# Fitting an antibody to a bacterial acylphosphatase

An arginine stands out from a helix of this acylphosphatase from Betaproteobacteria, and our starting antibody meets it with a pair of glutamates. We follow that antibody's variable domains as a script swaps their residues. Structures and outcomes alike come from computation, so every binding label here is a prediction rather than a measurement.

The target sequence: MINTDETSLIVRHLRIHGLVQGVYYRQSMQEQAEALEVTGWVRNRLDSTVEAMVCGTPQALERLIEWSRSGPPAAVVSQVVVSEAEGRFSVFERLDTV

The starting antibody: VH: QVQLQESGAELMKPGASVKLSCKTSGYTTNSLLIEWLKQRPGHGLEWVGEIVTGFNTTKYNEKFKGRATFTADTSSNMAYMQLSSLTTEDSAIYYCARWRRKGKLLEHYWGQGTSVTVSS VL: DIVMTQSPSSLSVSAGEKVTLSCKSSQSLFSSFLGANFLAWYQQKPGQAPKLLIYGATRRSSGVPDRFTGSGSGTDFTLTISSVQAEDLAVYYCQNDSASLITFGAGTKLELK

Co-folded model of the target and the binder:
């Protein structure tokens, strides 16, 4: 069964730069995403960035992306690179570092 | 069903502080985004700010920053707004509200509002 | 701040008439990046909290009758009620719902003759 109403959901890829690991960034993003009913995932990268895939309405993603530019109090975010992406997700989860 | 129940009307003097509450139903452990809004007769609606529960991440409208403080207690499903240094300009109805995705649609649930009256 | 300007400030119509409410923003509410207009419409009936009608400029919220239609993009937006019902007596607000700064218009009061 194909649901033609899926056009209200979009997917974006985020790469977050700065002092963003070891500051509860992933857990904080998960709380924001759950509050906004955004699905996807977040993980640390070995290059010291945080990476995420986020799926939701444009309204929810706009709020999440704005939050991500500041992050949790201990973070110092220098840049958030956002790009178009595709994916389907049922929950928002934290993934292992790669 | 998602419901937002707000505290009762408040009569205040200038210079005082008031703490308004918003009880959410059906949520015990999940993070929630709770917005606070102000409505004065003749001045329409203003967004006061929002809180995401968990680490209690807050964002404030600059007009209220320093006077408004949001807190939440997830164990009791309560969100709070404290507004300090009240003036007669703060006399208004204050709402808590929550966005929610229902399937592919957005809904915006509002509490019934709390009337705050500030008079000498 | 993004200023939201609504017109008319009030209007009085007969049941069954088509009405058109205007909302203009001082800056574009369209994000090509996210593919959406960050514009919402609310209905507030006397003595009640506001109720979301339209989000993303054109999408009806759950339970909103299809006589309510949102249109427009960028800076110019319209709410149309194709056949006004008695229950539509309300003030209608438009809202910039961008998370960077949320602002509301002053409202349009709809009265029935």
């Amino acid at each position: 069964m194909i649901n033609t109403d899926e056009t209200s959901l979009i997917v974006r890829h985020l790469r977050i730069h700065g002092l963003v690991q070891g500051v509860y960034y992933r857990q904080s993003m998960q709380e924001q995403a759950e509050a906004l009913e955004v699905t996807g995932w977040v993980r640390n990268r070995l290059d010291s960035t945080v990476e995420a895939m986020v799926c939701g309405t444009p309204q929810a993603l706009e709020r999440l992306i704005e939050w991500s530019r500041s992050g949790p109090p201990a973070a110092v975010v220098s840049q958030v690179v956002v790009s178009e992406a595709e994916g389907r997700f049922s929950v928002f989860e934290r993934l292992d570092t790669v | 069903q998602v419901q937002l129940q707000e505290s009762g009307a408040e009569l205040m003097k200038p210079g005082a502080s008031v703490k308004l509450s918003c009880k959410t139903s059906g949520y015990t452990t999940n993070s929630l985004l709770i917005e606070w809004l102000k409505q004065r007769p003749g001045h329409g609606l203003e967004w006061v700010g929002e809180i995401v529960t968990g680490f209690n991440t807050t964002k404030y409208n600059e007009k209220f920053k320093g006077r408004a403080t949001f807190t939440a207690d997830t164990s009791s499903n309560m969100a709070y707004m404290q507004l300090s240094s009240l003036t007669t300009e703060d006399s208004a109805i204050y709402y808590c509200a929550r966005w929610r995705r229902k399937g592919k649609l957005l809904e915006h649930y509002w509490g019934q509002g709390t009337s705050v009256t500030v008079s000498s | 701040d993004i200023v939201m300007t609504q017109s008319p400030s009030s209007l009085s119509v007969s049941a069954g008439e088509k009405v058109t409410l205007s909302c203009k923003s001082s800056q574009s509410l369209f994000s090509s990046f996210l593919g959406a207009n960050f514009l919402a419409w609310y209905q507030q009936k006397p003595g009640q909290a506001p109720k979301l009608l339209i989000y993303g400029a054109t999408r009806r919220s759950s339970g909103v009758p299809d006589r309510f239609t949102g249109s427009g993009s960028g800076t110019d937006f319209t709410l149309t009620i194709s056949s006004v019902q008695a229950e539509d007596l309300a003030v209608y607000y438009c809202q910039n719902d961008s998370a960077s700064l949320i602002t509301f218009g002053a409202g349009t009061k709809l009265e029935l003759k």

HC and LC mark the antibody's heavy and light chains, each numbered sequentially, and residues with neither label belong to the target. The arginine is Arg63, which forms salt bridges with HC Glu35 and HC Glu50. Nearby lie Glu62 and Glu66, a second helix carrying Glu31, Ala35 and Leu36, and a loop around Ser8. Each candidate is built from the current lead, initially the starting antibody, and compared with it.

1. What happens with HC Leu33→Ala in CDR-H1 and LC Ser98→Gln in CDR-L3? Result: predicted binding is far weaker. In the lead, the leucine rests against Leu36 and the serine hydrogen-bonds to Glu62. The candidate has no reliable placement on the target. Alanine may be too short or glutamine too long, but the paired swaps cannot be judged separately.

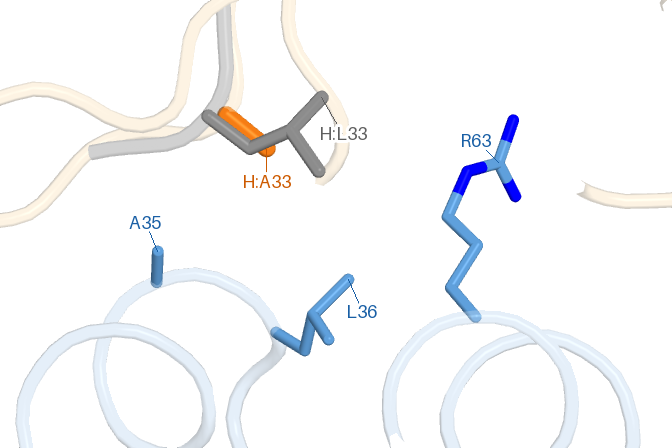
HC Leu33→Ala on the earlier pose near Ala35, Leu36 and Arg63, with the old side chain gray, the new one orange and target residues blue. In every panel, a dashed line is a polar contact in that particular model; the text goes by what most predictions agree on, which may be fewer bonds.

2. How does HC Gly54→Pro fare in CDR-H2? Result: the swap is expected to hurt badly. Glycine only grazes Glu31, and with proline the complex cannot be modelled with confidence. So little contact is at stake that the likelier cause is the backbone, since proline forbids many of the angles glycine allows.

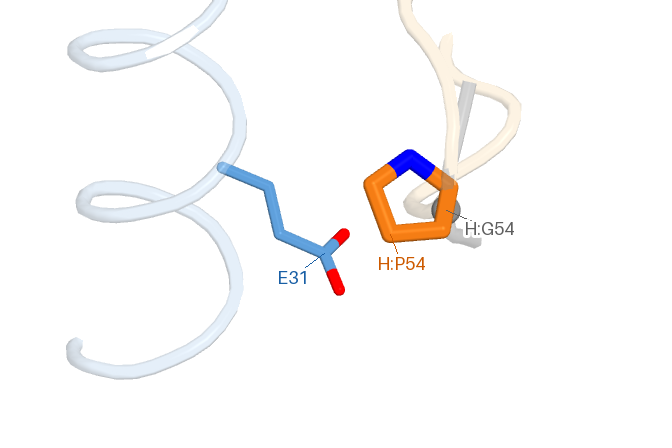
HC Gly54→Pro beside Glu31, laid onto the earlier pose.

3. What does LC Ser100→Lys do in CDR-L3? Result: this candidate is predicted to bind better and becomes the current lead. Serine's backbone hydrogen bond to Glu66 disappears, and lysine only brushes Glu62 and Glu66, while LC Ala99 gains packing against Glu62. A positive charge may suit this acidic patch even without a salt bridge.

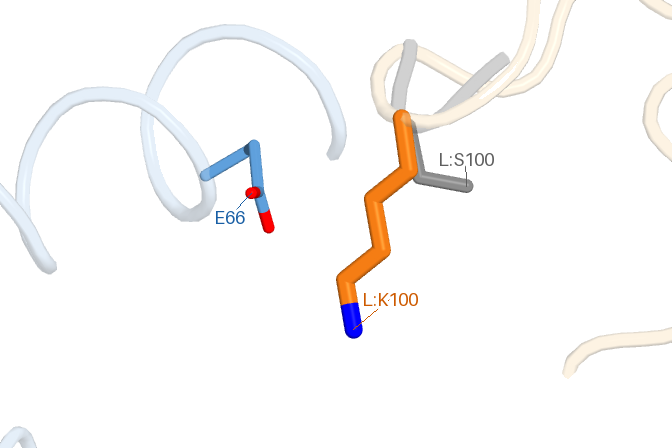
LC Ser100→Lys near Glu66.

4. How does CDR-H3 respond to HC Leu106→His? Result: the candidate underperforms in silico. Leucine lies against Gln59, whereas histidine finds no lasting partner and the antibody adopts a different pose. A flat, polar ring is probably a poor substitute for leucine's branched hydrocarbon here.

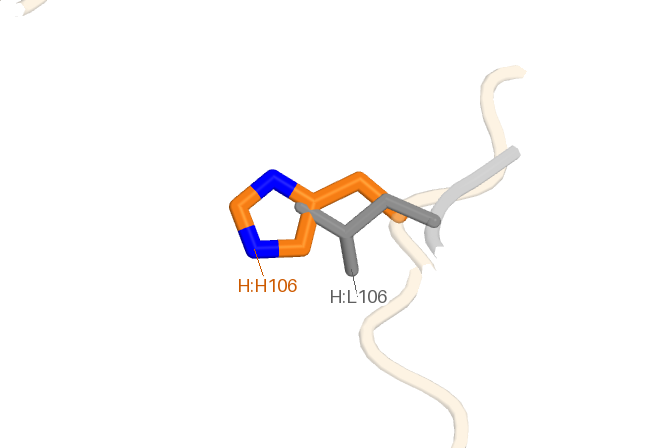
HC Leu106→His, with the old binder laid onto the new pose and no target residue close enough to draw.

5. What comes of combining HC Leu33→Met with LC Phe38→Arg in CDR-L1? Result: the pair is predicted to diminish binding. The lead sets leucine on Leu36 and phenylalanine across Pro58, Gln59 and Glu62. The candidate binds elsewhere in the model, with methionine on Gly87 and Phe89. Its arginine forms a salt bridge with Glu6 and touches Ser90, but sits near the like charge of Arg88. Either swap could drive the move.

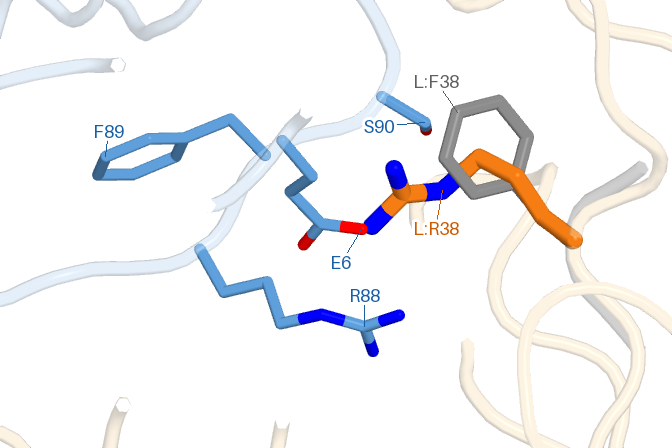
LC Phe38→Arg among Glu6, Arg88, Phe89 and Ser90, with the old binder laid onto the new pose.

6. What about HC Leu105→Phe in CDR-H3 together with LC Ser98→Asn? Result: this design is predicted to bind much worse. The leucine has no stable target contact, the serine hydrogen-bonds to Glu62, and after the swaps no trustworthy pose emerges. Both candidates that enlarge LC Ser98 fare poorly, hinting at limited room, though each carries another swap.

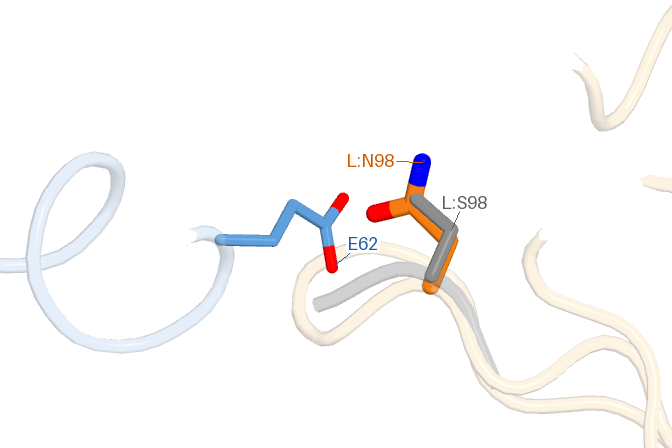
LC Ser98→Asn beside Glu62, laid onto the earlier pose.

7. How do HC Val52→Leu and HC Phe55→Glu play out in CDR-H2? Result: predicted binding falls sharply. Valine nestles against Glu31, Gln32 and Ala35, while phenylalanine covers Gln27, Ser28 and Glu31 and makes a backbone hydrogen bond to Glu31. The candidate's position is uncertain. Trading a broad ring for a negative charge beside Glu31 is a plausible cause, as is crowding by leucine.

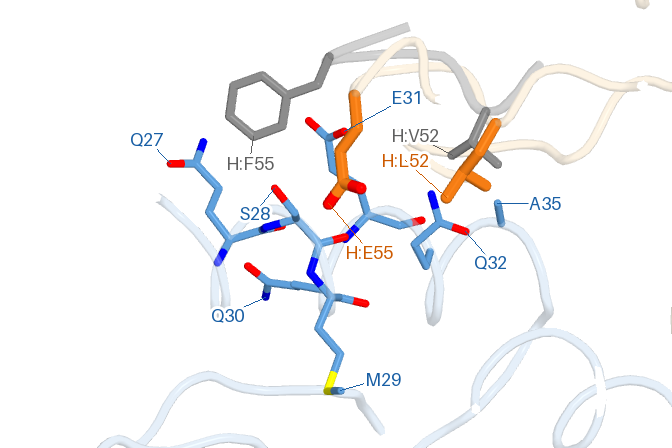
HC Val52→Leu and HC Phe55→Glu on the earlier pose, near Gln27, Ser28, Glu31, Gln32 and Ala35.

8. What is the effect of LC Phe33→Asp in CDR-L1? Result: the swap is predicted to boost binding, and it is carried forward. Aspartate keeps the backbone hydrogen bond to Arg12 but gives up phenylalanine's packing on Arg12 and Val82. With no new contact to explain the gain, one reasonable inference is that a negative charge suits the arginine's surroundings.

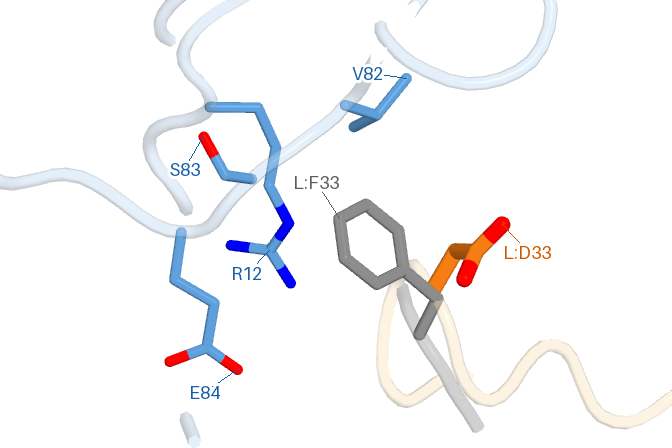
LC Phe33→Asp near Arg12 and Val82.

9. Where does HC Thr57→Trp in CDR-H2 take the design? Result: it is expected to hurt. Threonine just skims Gln32 and Trp67, and tryptophan makes fuller contact with Trp67. Meanwhile HC Leu33 leaves Leu36 for Arg63. The added bulk seems to buy a local contact at the cost of the neighboring fit.

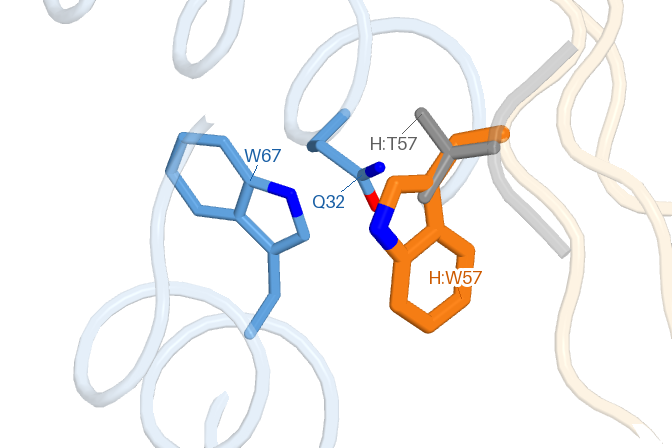
HC Thr57→Trp near Gln32 and Trp67.

10. And HC Thr53→Ile, in the same loop? Result: predicted binding is much weaker. Threonine lightly touches Glu31, while isoleucine has no consistent partner. HC Val52 loses Gln32 and HC Phe55 loses its backbone hydrogen bond to Glu31, although LC Arg59 newly reaches Glu6. Threonine's small size or hydroxyl may help shape the loop for its neighbors.

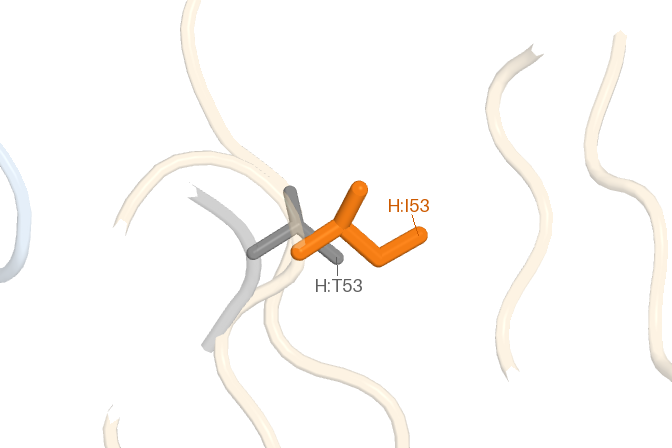
HC Thr53→Ile, with no target residue close enough to draw.

11. What follows from LC Arg59→Lys in CDR-L2? Result: predicted binding is essentially unchanged, and the lead stays. Arginine leans on Ser8, which lysine scarcely reaches. The swap preserves the positive charge, and the lost packing apparently matters little.

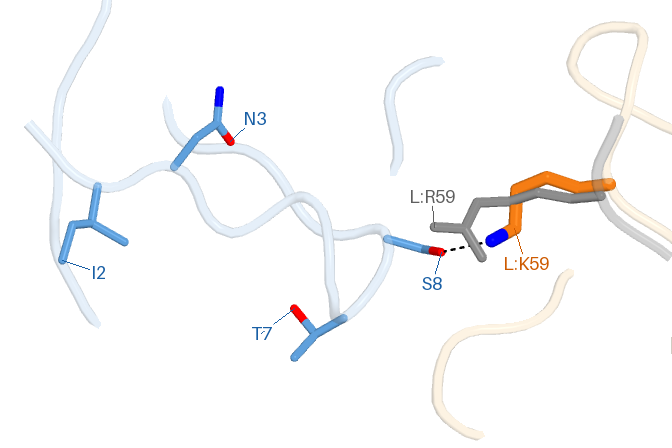
LC Arg59→Lys near Thr7 and Ser8.

12. How do HC Val52→Tyr and, in CDR-H3, HC Arg101→Ser work together? Result: the candidate underperforms in silico by a wide margin. Tyrosine keeps valine's contacts with Gln32 and Ala35 and adds Leu36. Serine retains the backbone hydrogen bond to Glu37 but loses arginine's packing on Leu9. Elsewhere, HC Trp99 gains Arg63 and LC Asp33 gains Val82, while HC Phe55 loses its bond to Glu31, HC Arg100 leaves Glu37 and HC Leu106 leaves Thr57. Either swap could be unsettling the heavy-chain loops.

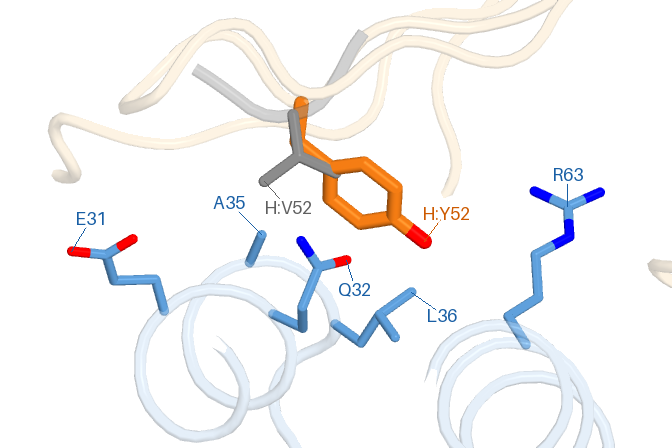
HC Val52→Tyr near Gln32, Ala35 and Leu36.

13. What does HC Leu33→Ser do on its own? Result: the design is predicted to bind worse. Leucine's contact with Leu36 gives way to a faint touch on Ala35, and the salt bridges from HC Glu35 and HC Glu50 to Arg63 vanish. This hydrophobic contact may therefore help hold the charged groups in register.

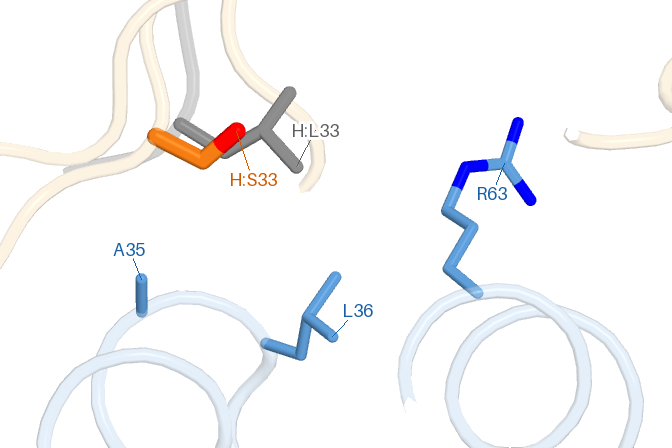
HC Leu33→Ser near Ala35, Leu36 and Arg63.

14. What happens when LC Phe38→Ile accompanies LC Arg59→Tyr? Result: the pair outperforms in silico and becomes the current lead. Isoleucine covers Pro58, Gln59 and Glu62, as phenylalanine does. Where arginine rests on Ser8, tyrosine lies against Thr7 and Ser8 and hydrogen-bonds to Thr7's backbone. CDR-H1 also engages further: HC Asn30 meets Glu34, HC Leu33 meets Ala35, and HC Ser31 forms a backbone-to-backbone hydrogen bond with Ala35. These gains seem to outweigh the loss of HC Leu106's contact with Thr57 and of the bonds from LC Ser98 and LC Ala99 to Glu62. Neither swap can take sole credit.

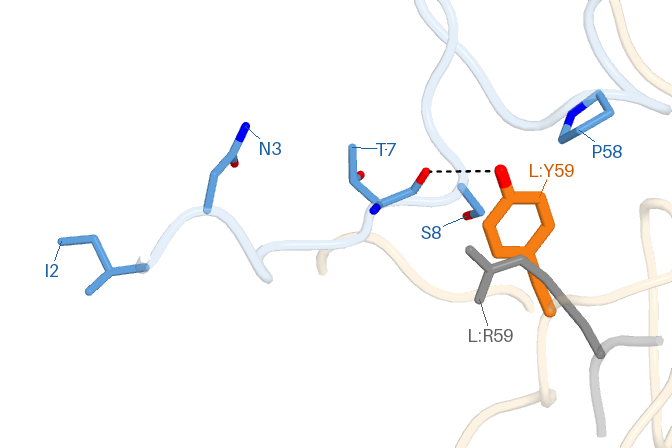
LC Arg59→Tyr near Thr7, Ser8 and Pro58.

15. How does HC Thr57→Leu compare? Result: it is predicted to diminish binding. Threonine grazes Gln32, and leucine does little more, brushing Trp67 as well. HC Leu106 regains Thr57, but HC Asn30 loses Glu34, and HC Ser31 loses both its packing on Glu31 and its bond to Ala35. As with tryptophan, a larger, less polar residue here appears to disturb CDR-H1.

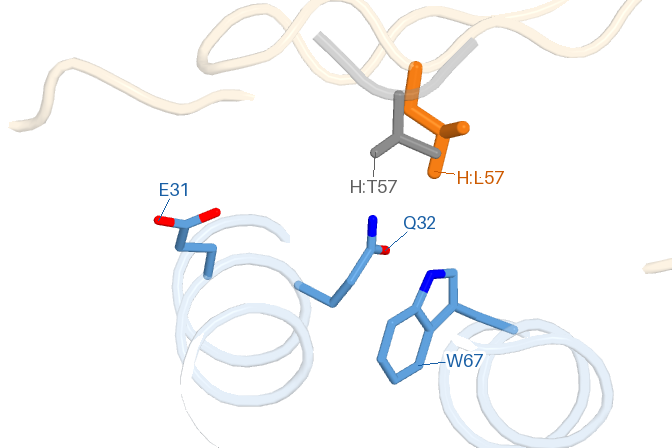
HC Thr57→Leu near Glu31, Gln32 and Trp67.

16. What does HC Leu105→Thr bring? Result: the swap is expected to make little difference and is not kept. Leucine's light touch on Ser8 disappears. HC Trp99 loses Leu36, Gln59 and Arg63, while HC Leu106 recovers Thr57 and LC Ala99 recovers its backbone bond to Glu62. These shifts may roughly cancel.

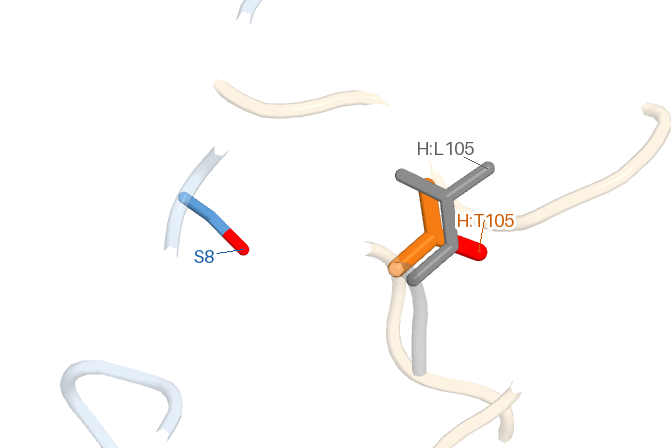
HC Leu105→Thr near Ser8.

17. What comes of LC Ser31→Gln in CDR-L1 with LC Tyr59→Val? Result: predicted binding is weaker. Glutamine presses against Glu62, which serine hardly reaches. Valine touches Thr4 and Ser8 but lacks tyrosine's packing and hydrogen bond at Thr7. HC Leu106 regains Thr57, and LC Ser98 and LC Ala99 bond to Glu62 again, but HC Trp99 loses Leu36 and Arg63, and LC Leu34 loses Pro58. Removing tyrosine is a plausible cause, though it is not tested alone.

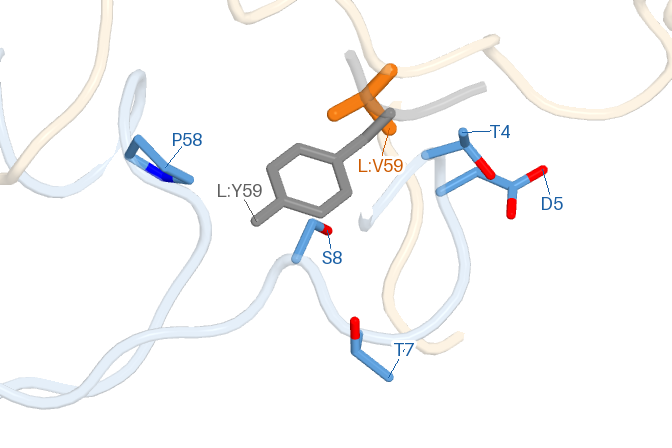
LC Tyr59→Val near Thr4, Thr7 and Ser8.

The best design overall is candidate 14, which carries LC Phe33→Asp, LC Phe38→Ile, LC Arg59→Tyr and LC Ser100→Lys with the heavy chain untouched. It is predicted to bind far better than the starting antibody, and its interface is modelled with confidence.

The final sequences: VH: QVQLQESGAELMKPGASVKLSCKTSGYTTNSLLIEWLKQRPGHGLEWVGEIVTGFNTTKYNEKFKGRATFTADTSSNMAYMQLSSLTTEDSAIYYCARWRRKGKLLEHYWGQGTSVTVSS VL: DIVMTQSPSSLSVSAGEKVTLSCKSSQSLFSSDLGANILAWYQQKPGQAPKLLIYGATYRSSGVPDRFTGSGSGTDFTLTISSVQAEDLAVYYCQNDSAKLITFGAGTKLELK

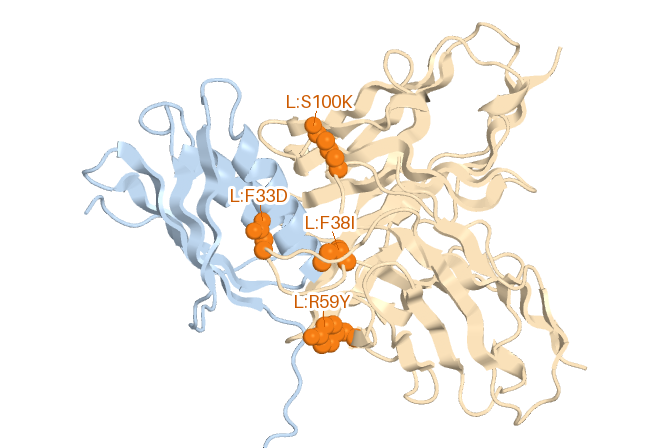
The final complex, with the target pale blue, the binder pale orange and the side chains that differ from the start shown as orange spheres.

So what does this target want from a binder? At the center, the predictions favor acidic side chains around Arg63, supplied by HC Glu35, HC Glu50 and LC Asp97. Hydrophobic packing flanks them: HC Leu33 on Ala35 and Leu36, HC Trp99 on Leu36 and Arg63, HC Leu106 on Gln59, and LC Leu34 and LC Ile38 around Pro58 and Glu62. HC Val52 and HC Phe55 cover the helix around Glu31 and Gln32, while HC Arg101 holds Glu37.

Around the edges, the predictions favor matching the target's polarity. That means aspartate at LC 33, which in the final model bonds to Arg12 and forms a salt bridge with Arg69, and lysine at LC 100, near the acidic patch. With less certainty, it also means tyrosine at LC 59, against Thr7 and Ser8.

They argue against serine at HC 33, histidine at HC 106, proline at HC 54, and larger hydrophobic replacements for HC Thr53 or HC Thr57. Those last three positions hardly touch the target, yet changing them weakens predicted binding, probably because they position the residues that do.